# Mutating an antibody Fv against a barstar family protein

The target is a barstar family protein from Enterobacterales.

Target sequence (residues cited without a prefix): MIFKFYEKYPSLDISQVFCARIDPEIRLSSELLKSFYYLLWFPGYFGFNWDALNDCLCDLSWIDSKKIVIIHEKLPELLDGEKVIYLDILSHAVLSWQDDNALDFEVYFKQEDKQQIEELLTLAKRNEESKG

Starting Fv (heavy chain H: and light chain L:, each numbered sequentially): VH: EVQLVESGGGLVQPGGSLRLSCAASGFIFSRYYMHWVRQAPGKGLEWVASISRRGYFIYYADSVKGRFTISADTSKNTAYLQMNSLRAEDTAVYYCARQALRSGKGPRRRFDYWGQGTLVTVSS VL: DIQMTQSPSSLSASVGDRVTITCRASQSIYNRLAWYQQKPGKAPKLLIYSASSLQSGVPSRFSGSRSGTDFTLTISSLQPEDFATYYCQQGLQPPLTFGQGTKVEIK

Predicted complex (target, then binder):
Amino acid sequence: MIFKFYEKYPSLDISQVFCARIDPEIRLSSELLKSFYYLLWFPGYFGFNWDALNDCLCDLSWIDSKKIVIIHEKLPELLDGEKVIYLDILSHAVLSWQDDNALDFEVYFKQEDKQQIEELLTLAKRNEESKG
Amino acid sequence: EVQLVESGGGLVQPGGSLRLSCAASGFIFSRYYMHWVRQAPGKGLEWVASISRRGYFIYYADSVKGRFTISADTSKNTAYLQMNSLRAEDTAVYYCARQALRSGKGPRRRFDYWGQGTLVTVSS
Amino acid sequence: DIQMTQSPSSLSASVGDRVTITCRASQSIYNRLAWYQQKPGKAPKLLIYSASSLQSGVPSRFSGSRSGTDFTLTISSLQPEDFATYYCQQGLQPPLTFGQGTKVEIK
């Protein structure tokens, strides 16, 4: 599984891990994108859109840590189409860093959200195939 | 080995249409942004259009916006450029190019593999 | 749109010469700059990315540097196979833009 799922909040050594906690009360994509900008120190050129998020999550050269962790206590209550794009961007970032030893990049969700996340990621793959 | 092969170029009259294809192999096509870049005879490189992986984000140069449409068929590992309302200034060799994923921490918007190009000539 | 101004437009040099090509961005693009080599009748080839990182398989005589919005491609000892046109490209944001090119001719 690309994402990590937890029941109890993970214990992280903050002296060695750069950790970003996503506010569980986020309901808008604009709020989520702004949260990433501040939590992960995105550069001033960040465009506050999904493509910009994808670009920055696959760069992260401004963070001097060997391990970055994104933690969700709740899957953000975005529009369904936006949830699909968001999860796909996170999944791509995790996979892209696994091909390289430069950064350990991990994304956590609560176990209770696992089924919904897996369904949304399956929908992303079907949309790719239908668009061709 | 990574390969990109363009096809569909040719001679067309102003106002006409052409569809370019970029057949890709040797990599997982759905993981990459694909781009079209053109070069008019004796001129420099001009970026034309891009399509993100899964097609979520599509961009066009202002010079082609509204006339050209980039698309992709992941089942065929092929990107396309539909060119309508062609003008003489669209005459160029058209390359498809793959946007790099990553090598270490760092920016990604660069073209690590290019096709051989296909010539489009727009003339009366 | 971010404009990339490249100089010189052409140059002639001898085998073994040190060659320097410059590229200036119209605004800050940080280190998001790439250099390409294009030989006659062929597609461009990536040489340098992130302003100074050497692409795999590219000879070490090629190097890149940055000072603010000014970027430099250097060939430390020009070889006969380096006859080509060189382009810079900004990768900060769409529309992605190239410099106008520098043609390097070997005497």
């Amino acid at each position: 599984m690309i994402f990590k799922f937890y029941e109890k909040y993970p214990s992280l050594d903050i002296s060695q891990v750069f950790c970003a906690r996503i506010d569980p009360e986020i309901r808008l994509s604009s709020e989520l994108l702004k949260s990433f900008y501040y939590l992960l120190w995105f550069p001033g050129y960040f465009g506050f859109n999904w493509d910009a998020l994808n670009d920055c999550l696959c760069d992260l050269s401004w963070i001097d840590s060997k391990k970055i962790v994104i933690i969700h206590e709740k899957l953000p209550e975005l529009l369904d189409g936006e949830k699909v794009i968001y999860l796909d961007i996170l999944s791509h970032a995790v996979l892209s860093w696994q091909d390289d030893n430069a950064l350990d990049f991990e994304v956590y969700f609560k176990q209770e959200d696992k089924q919904q996340i897996e369904e949304l990621l399956t929908l992303a793959k079907r949309n790719e195939e239908s668009k061709g | 080995e990574v390969q990109l092969v363009e096809s569909g170029g040719g001679l067309v009259q102003p106002g006409g249409s052409l569809r370019l294809s970029c057949a890709a192999s040797g990599f997982i096509f759905s993981r990459y942004y694909m781009h079209w870049v053109r070069q008019a005879p004796g001129k420099g490189l001009e970026w034309v259009a891009s399509i993100s992986r899964r097609g979520y984000f599509i961009y066009y140069a202002d010079s082609v916006k509204g006339r050209f449409t980039i698309s992709a068929d992941t089942s065929k590992n092929t990107a396309y450029l539909q060119m309508n309302s062609l003008r003489a200034e669209d005459t160029a060799v058209y390359y498809c190019a793959r946007q790099a994923l990553r090598s270490g921490k760092g920016p990604r918007r660069r073209f690590d593999y290019w096709g051989q190009g296909t010539l489009v000539t727009v003339s009366s | 749109d971010i404009q990339m101004t490249q100089s010189p437009s052409s140059l002639s040099a001898s085998v073994g010469d040190r060659v320097t090509i410059t590229c200036r961005a119209s605004q800050s693009i940080y280190n998001r700059l790439a250099w390409y080599q294009q030989k006659p009748g062929k597609a461009p080839k990536l040489l340098i990315y992130s302003a100074s990182s050497l692409q795999s398989g590219v000879p070490s005589r090629f190097s890149g540097s940055r000072s603010g919005t000014d970027f430099t491609l250097t060939i430390s000892s020009l070889q006969p196979e380096d006859f080509a046109t060189y382009y810079c490209q900004q990768g900060l944001q769409p529309p992605l833009t190239f410099g106008q090119g520098t043609k390097v001719e070997i005497k």

All structures and binding outcomes here are predictions from a model of the interface, not measurements.

## 1. L:L92→Y

In this model, L:L92→Y appears to leave the binder far worse at binding the target. The leucine, in CDR-L3, packs against target Y45, and the tyrosine does the same without adding a partner. In CDR-H3, H:R102 and H:G106 pick up contacts while H:R108 loses its hydrogen bond to target H92.

These shifts do not explain so large a drop. One possibility is that a bigger ring fits poorly around Y45, which L:Y30 and L:R32 also touch. The starting design remains the template, the best design so far and the basis for the next variant.

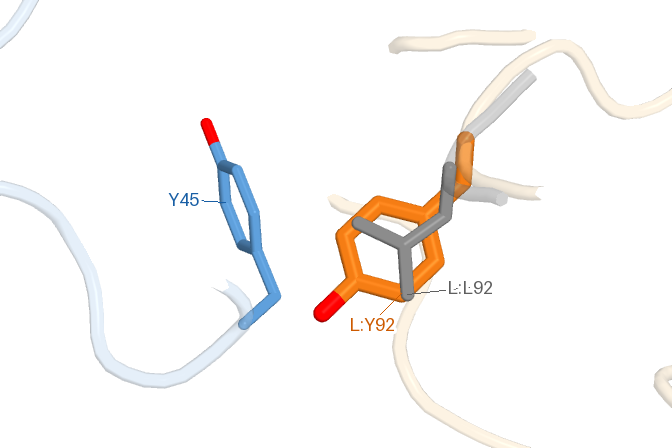
L:L92→Y beside target Y45, with the old side chain in gray, the new one in orange and target residues in blue. Throughout, dashed lines are the polar contacts of just the one model drawn; some don't hold up in repeat predictions, and the text doesn't count them.

## 2. H:Y33→S

As a variant of the template, H:Y33→S is predicted to be a weaker binder. This CDR-H1 tyrosine packs on target D51 and hydrogen bonds to both D51 and N54. Serine makes no steady contact with the target.

Both side chains carry a hydroxyl, but serine holds it close to the backbone, so the likely problem is reach. New packing by H:R102 and H:K105 does not compensate, and the tyrosine stays.

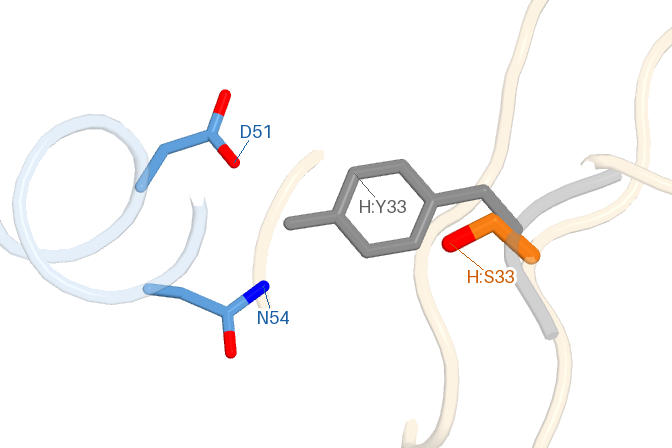
H:Y33→S with target D51 and N54.

## 3. H:R31→M

The complex with the H:R31→M variant is predicted to bind more tightly than the template. The CDR-H1 arginine forms a salt bridge with target D99. Methionine gives that up, packs against target H92 and L95, and hydrogen bonds to H92 through its own backbone. H:R53 and H:R108 both lose their hydrogen bonds to that histidine.

An exposed salt bridge is often worth little because water competes for both charges. A flexible, nonpolar side chain lying against the target helix plausibly offers more. This variant becomes the template.

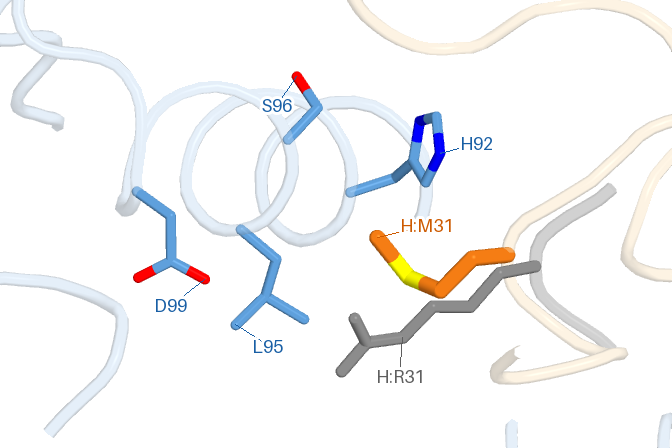
H:R31→M with target H92, L95, S96 and D99.

## 4. H:K105→W

With H:K105→W, the modelled binder binds more weakly than the template. The CDR-H3 lysine packs against target S61, W97 and L103 and hydrogen bonds to the backbone of I63 and S65. Tryptophan keeps the packing and extends it to L60 and A102, but loses those hydrogen bonds. At target H92, H:R53 regains its hydrogen bond while H:M31 loses its own.

The site seems to suit both parts of lysine: a greasy stem for packing and an amine for backbone carbonyls. The mutation is dropped.

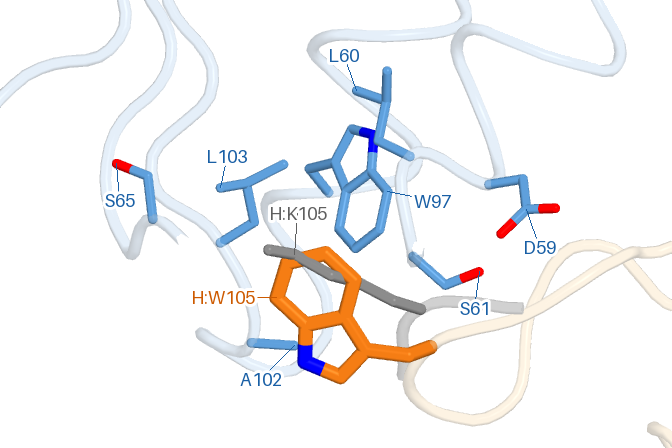
H:K105→W among target L60, S61, S65, W97, A102 and L103.

## 5. H:Y59→D

For the H:Y59→D variant, binding probably deteriorates sharply. The CDR-H2 tyrosine packs on target D51 and hydrogen bonds to it. Aspartate does neither and puts a negative charge next to that carboxylate.

Repulsion and the lost contacts could both contribute, and this variant cannot separate them. A hydrogen bond gained between H:S30 and target E128 does not offset the loss. The template is unchanged.

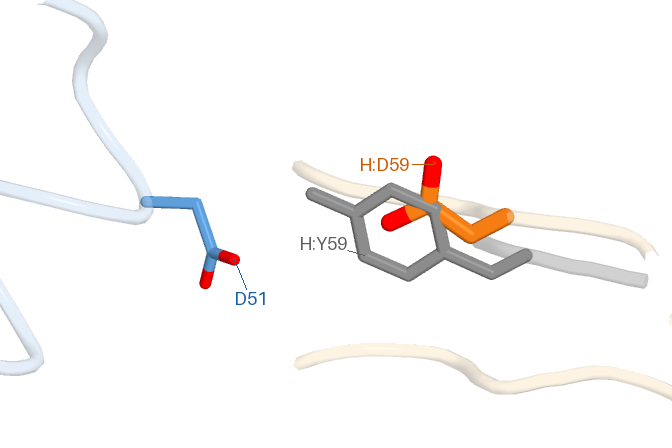
H:Y59→D beside target D51.

## 6. H:Y59→F

The prediction for H:Y59→F is that binding deteriorates greatly. Phenylalanine still packs on target D51, but without a hydroxyl it cannot hydrogen bond. No other contact changes.

This is a cleaner test than the aspartate, since it adds no charge. Both replacements lose the hydrogen bond and both fare far worse, which suggests that D51 needs a donor here. Covering a carboxylate without replacing its bonds to water is generally costly. H:Y59 is retained.

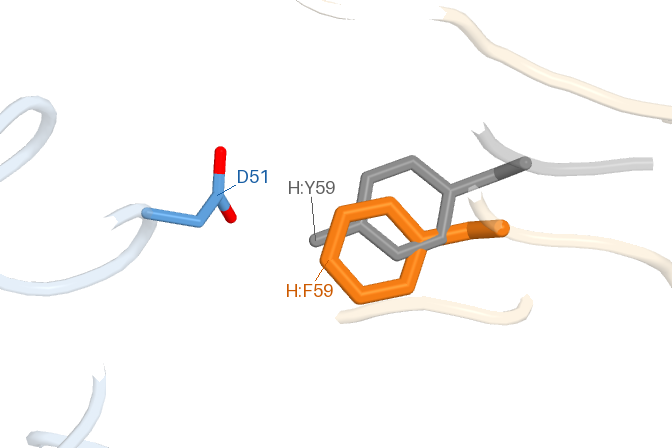
H:Y59→F beside target D51.

## 7. H:R53→Y

In the model, H:R53→Y appears to make the binder better at binding the target. In the template, this CDR-H2 arginine forms a salt bridge with target D88 and packs on H92. Tyrosine keeps the H92 packing, adds packing on N54 and hydrogen bonds to N54. Nearby, H:Y56 gains a hydrogen bond to D88.

A rigid ring may fill the space between N54 and H92 better than arginine does, and D88 still has a charged partner in H:R54. The new template carries H:R31→M + H:R53→Y.

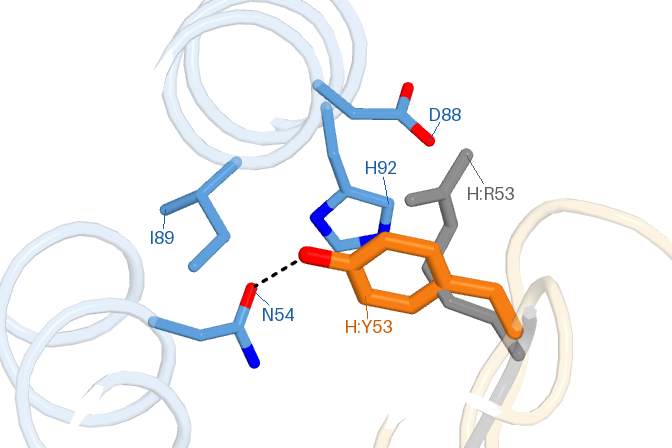
H:R53→Y with target N54, D88, I89 and H92.

## 8. H:Y56→M

Relative to the template, H:Y56→M is expected to be a weaker binder. The CDR-H2 tyrosine packs against target I85 and D88 and hydrogen bonds to D88. Methionine keeps only the I85 contact.

This patch sets a nonpolar side chain beside an acid. Tyrosine can serve both, whereas methionine appears to suit only the nonpolar part. The mutation is not kept.

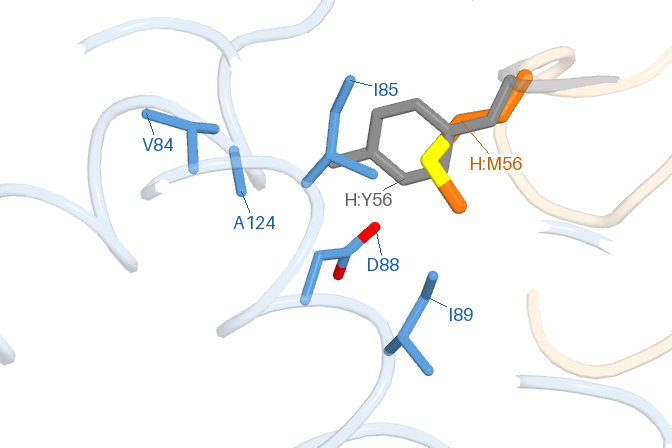
H:Y56→M with target V84, I85, D88, I89 and A124.

## 9. H:I28→T

The H:I28→T complex is predicted to bind about as tightly as the template. Neither isoleucine nor threonine makes steady contact with the target from this CDR-H1 position, and the rest of the interface is unchanged. A position can lie within a CDR and still have little apparent role in binding. The template keeps its isoleucine.

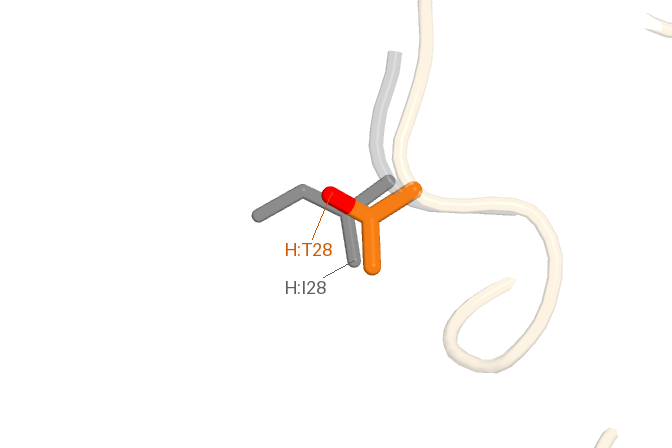
H:I28→T, with no target residue near enough to be drawn.

## 10. H:Y53→T

The binder carrying H:Y53→T is computed to bind more weakly than the template. Threonine loses the tyrosine's hydrogen bond to target N54 and its packing on N54 and H92, leaving no steady contact.

Its CDR-H2 neighbors lose contacts too. H:R54 gives up its packing on K125 and its salt bridge with E128, and H:Y56 its hydrogen bond to D88. A short side chain probably cannot span the gap, and may support the loop less well. H:Y53 stays.

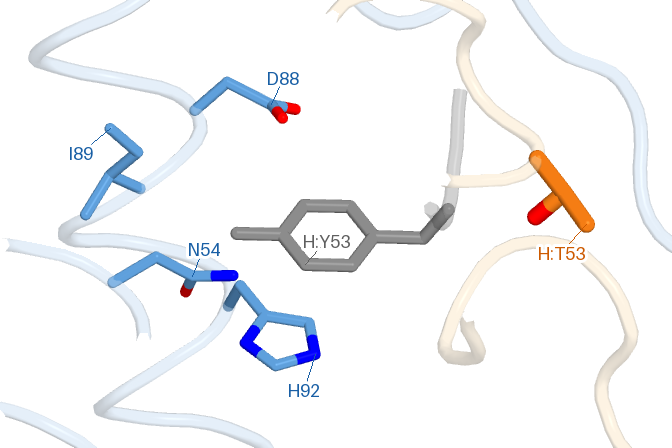
H:Y53→T with target N54, D88, I89 and H92.

## 11. H:F57→I

With H:F57→I, binding probably deteriorates by a wide margin. The CDR-H2 phenylalanine packs on target W50 and D51. Isoleucine touches both and also reaches I89, while H:Y33 and H:Y56 gain some packing. However, H:Y53 loses its packing on N54, H:R54 its packing on K125, and H:Y56 its hydrogen bond to D88.

The contacts alone do not account for the size of the drop. A flat ring may fit against W50 and position the loop in a way that a branched side chain cannot. The template keeps its phenylalanine.

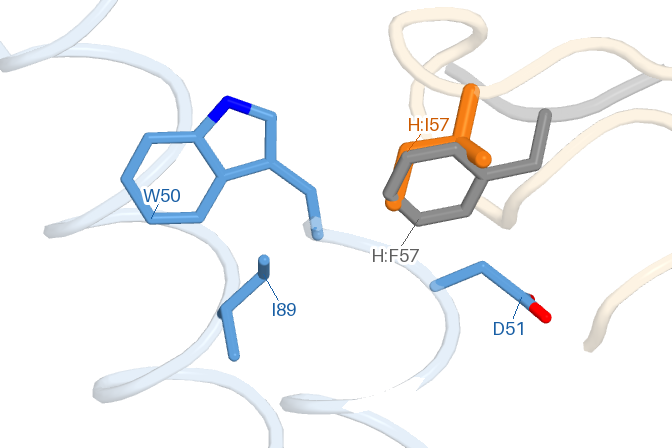
H:F57→I with target W50, D51 and I89.

## 12. H:R110→H

For H:R110→H, the modelled result is that binding improves. Neither arginine nor histidine makes steady contact with the target from this CDR-H3 position. The changes are elsewhere: H:L101 now packs against target C58 and H92, and H:Y33 packs on N54.

The effect is therefore probably indirect. Replacing the last arginine in a run of three may ease charge crowding or change how the loop sits, bringing H:L101 onto the target. The mutation joins the template.

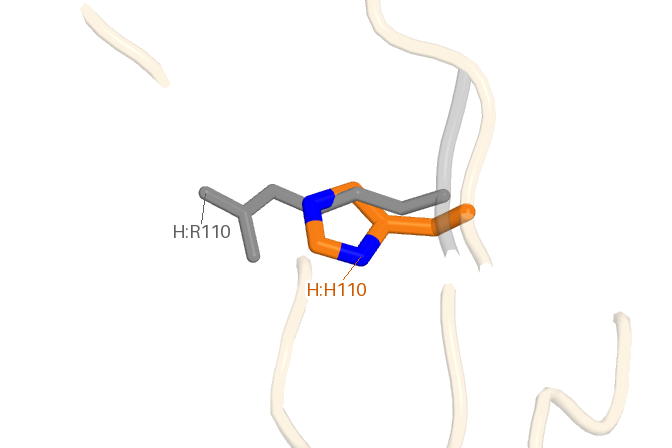
H:R110→H, with no target residue near enough to be drawn.

## 13. H:S103→N

In this model, H:S103→N seems to leave the binder no better or worse at binding the target. Serine at this CDR-H3 position only grazes target D100, and so does asparagine. Exchanging small polar residues at the edge of the interface apparently matters little. The serine is kept.

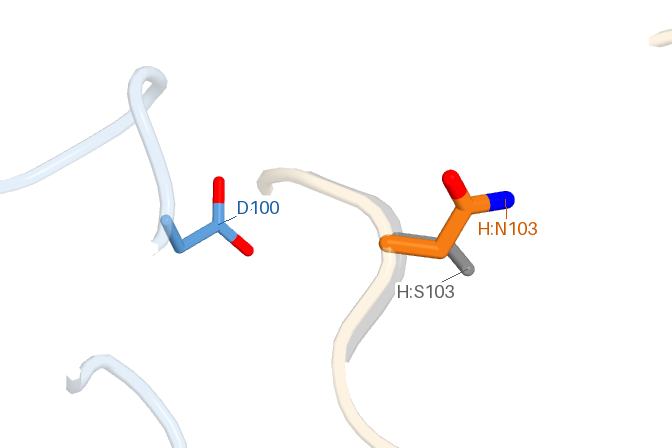
H:S103→N near target D100.

## 14. H:Y53→F

As a variant of the template, H:Y53→F is predicted to be about equally effective. Phenylalanine loses the hydrogen bond to target N54, but still packs on N54 and H92 and adds packing on D88 and I89. H:Y33 loses its packing on N54.

Tyrosine outperforms arginine and threonine here, and phenylalanine matches it, so the ring seems to be the important feature. The same removal of a hydroxyl is very costly at H:Y59, where the partner is a charged aspartate instead of a neutral amide. With no gain, the template keeps H:Y53.

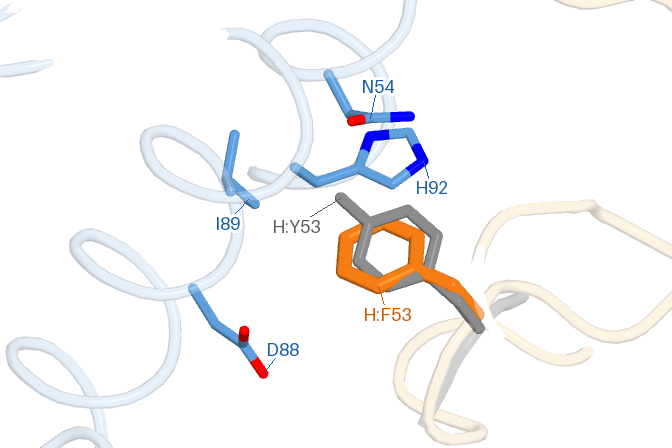
H:Y53→F with target N54, D88, I89 and H92.

## 15. H:G104→F

The H:G104→F complex is expected to bind less tightly than the template. The CDR-H3 glycine hydrogen bonds to target D100 through its backbone, whereas phenylalanine makes only glancing contact with D100. H:L101 also loses its packing on C58 and H92, and H:G106 its bond to the backbone of target D59.

Glycine allows backbone shapes that other residues disfavor, so a bulky replacement plausibly distorts the loop. The mutation is dropped.

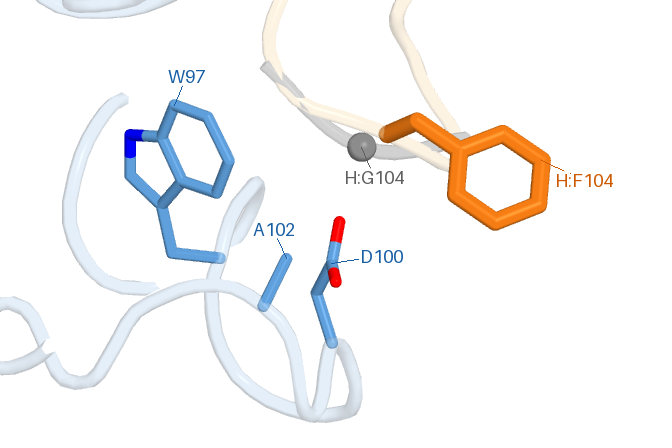
H:G104→F with target W97, D100 and A102.

## The best design

The best design carries H:R31→M + H:R53→Y + H:R110→H. It is predicted to bind far better than the starting Fv, and its interface is modelled with confidence.

Final sequence: VH: EVQLVESGGGLVQPGGSLRLSCAASGFIFSMYYMHWVRQAPGKGLEWVASISYRGYFIYYADSVKGRFTISADTSKNTAYLQMNSLRAEDTAVYYCARQALRSGKGPRRHFDYWGQGTLVTVSS VL: DIQMTQSPSSLSASVGDRVTITCRASQSIYNRLAWYQQKPGKAPKLLIYSASSLQSGVPSRFSGSRSGTDFTLTISSLQPEDFATYYCQQGLQPPLTFGQGTKVEIK

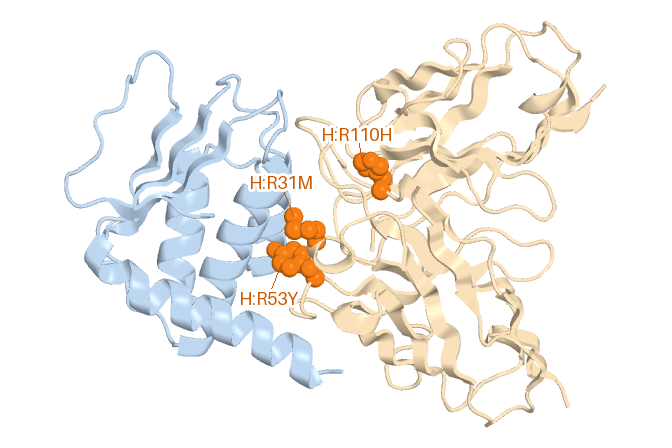
The final complex, with the target in pale blue, the binder in pale orange and the side chains that differ from the start as orange spheres.

## What this target wants from a binder

Around target W50, D51 and N54, the predictions favor aromatic side chains: H:Y33 and H:Y59 to hydrogen bond to D51, and H:F57 against W50. Along the helix from I85 to S96, they favor H:Y56 beside I85 and D88, tyrosine or phenylalanine at H:53, and methionine at H:31.

In CDR-H3, they favor H:K105 to reach the target backbone, glycine at H:104, and histidine over arginine at H:110, which accompanies packing by H:L101. In the light chain, leucine is preferred to tyrosine at L:92, against target Y45. H:28 and H:103 tolerate the substitutions tried.

Although the target surface is acidic, every predicted gain comes from replacing an arginine. That is no reason to remove them all: H:R54, H:R109 and L:R32 form salt bridges in the final model and are never mutated. The predictions argue against shortening the contacting aromatics, removing the hydroxyl of H:Y59 or placing an acid there, and adding bulky rings at H:104 or H:105.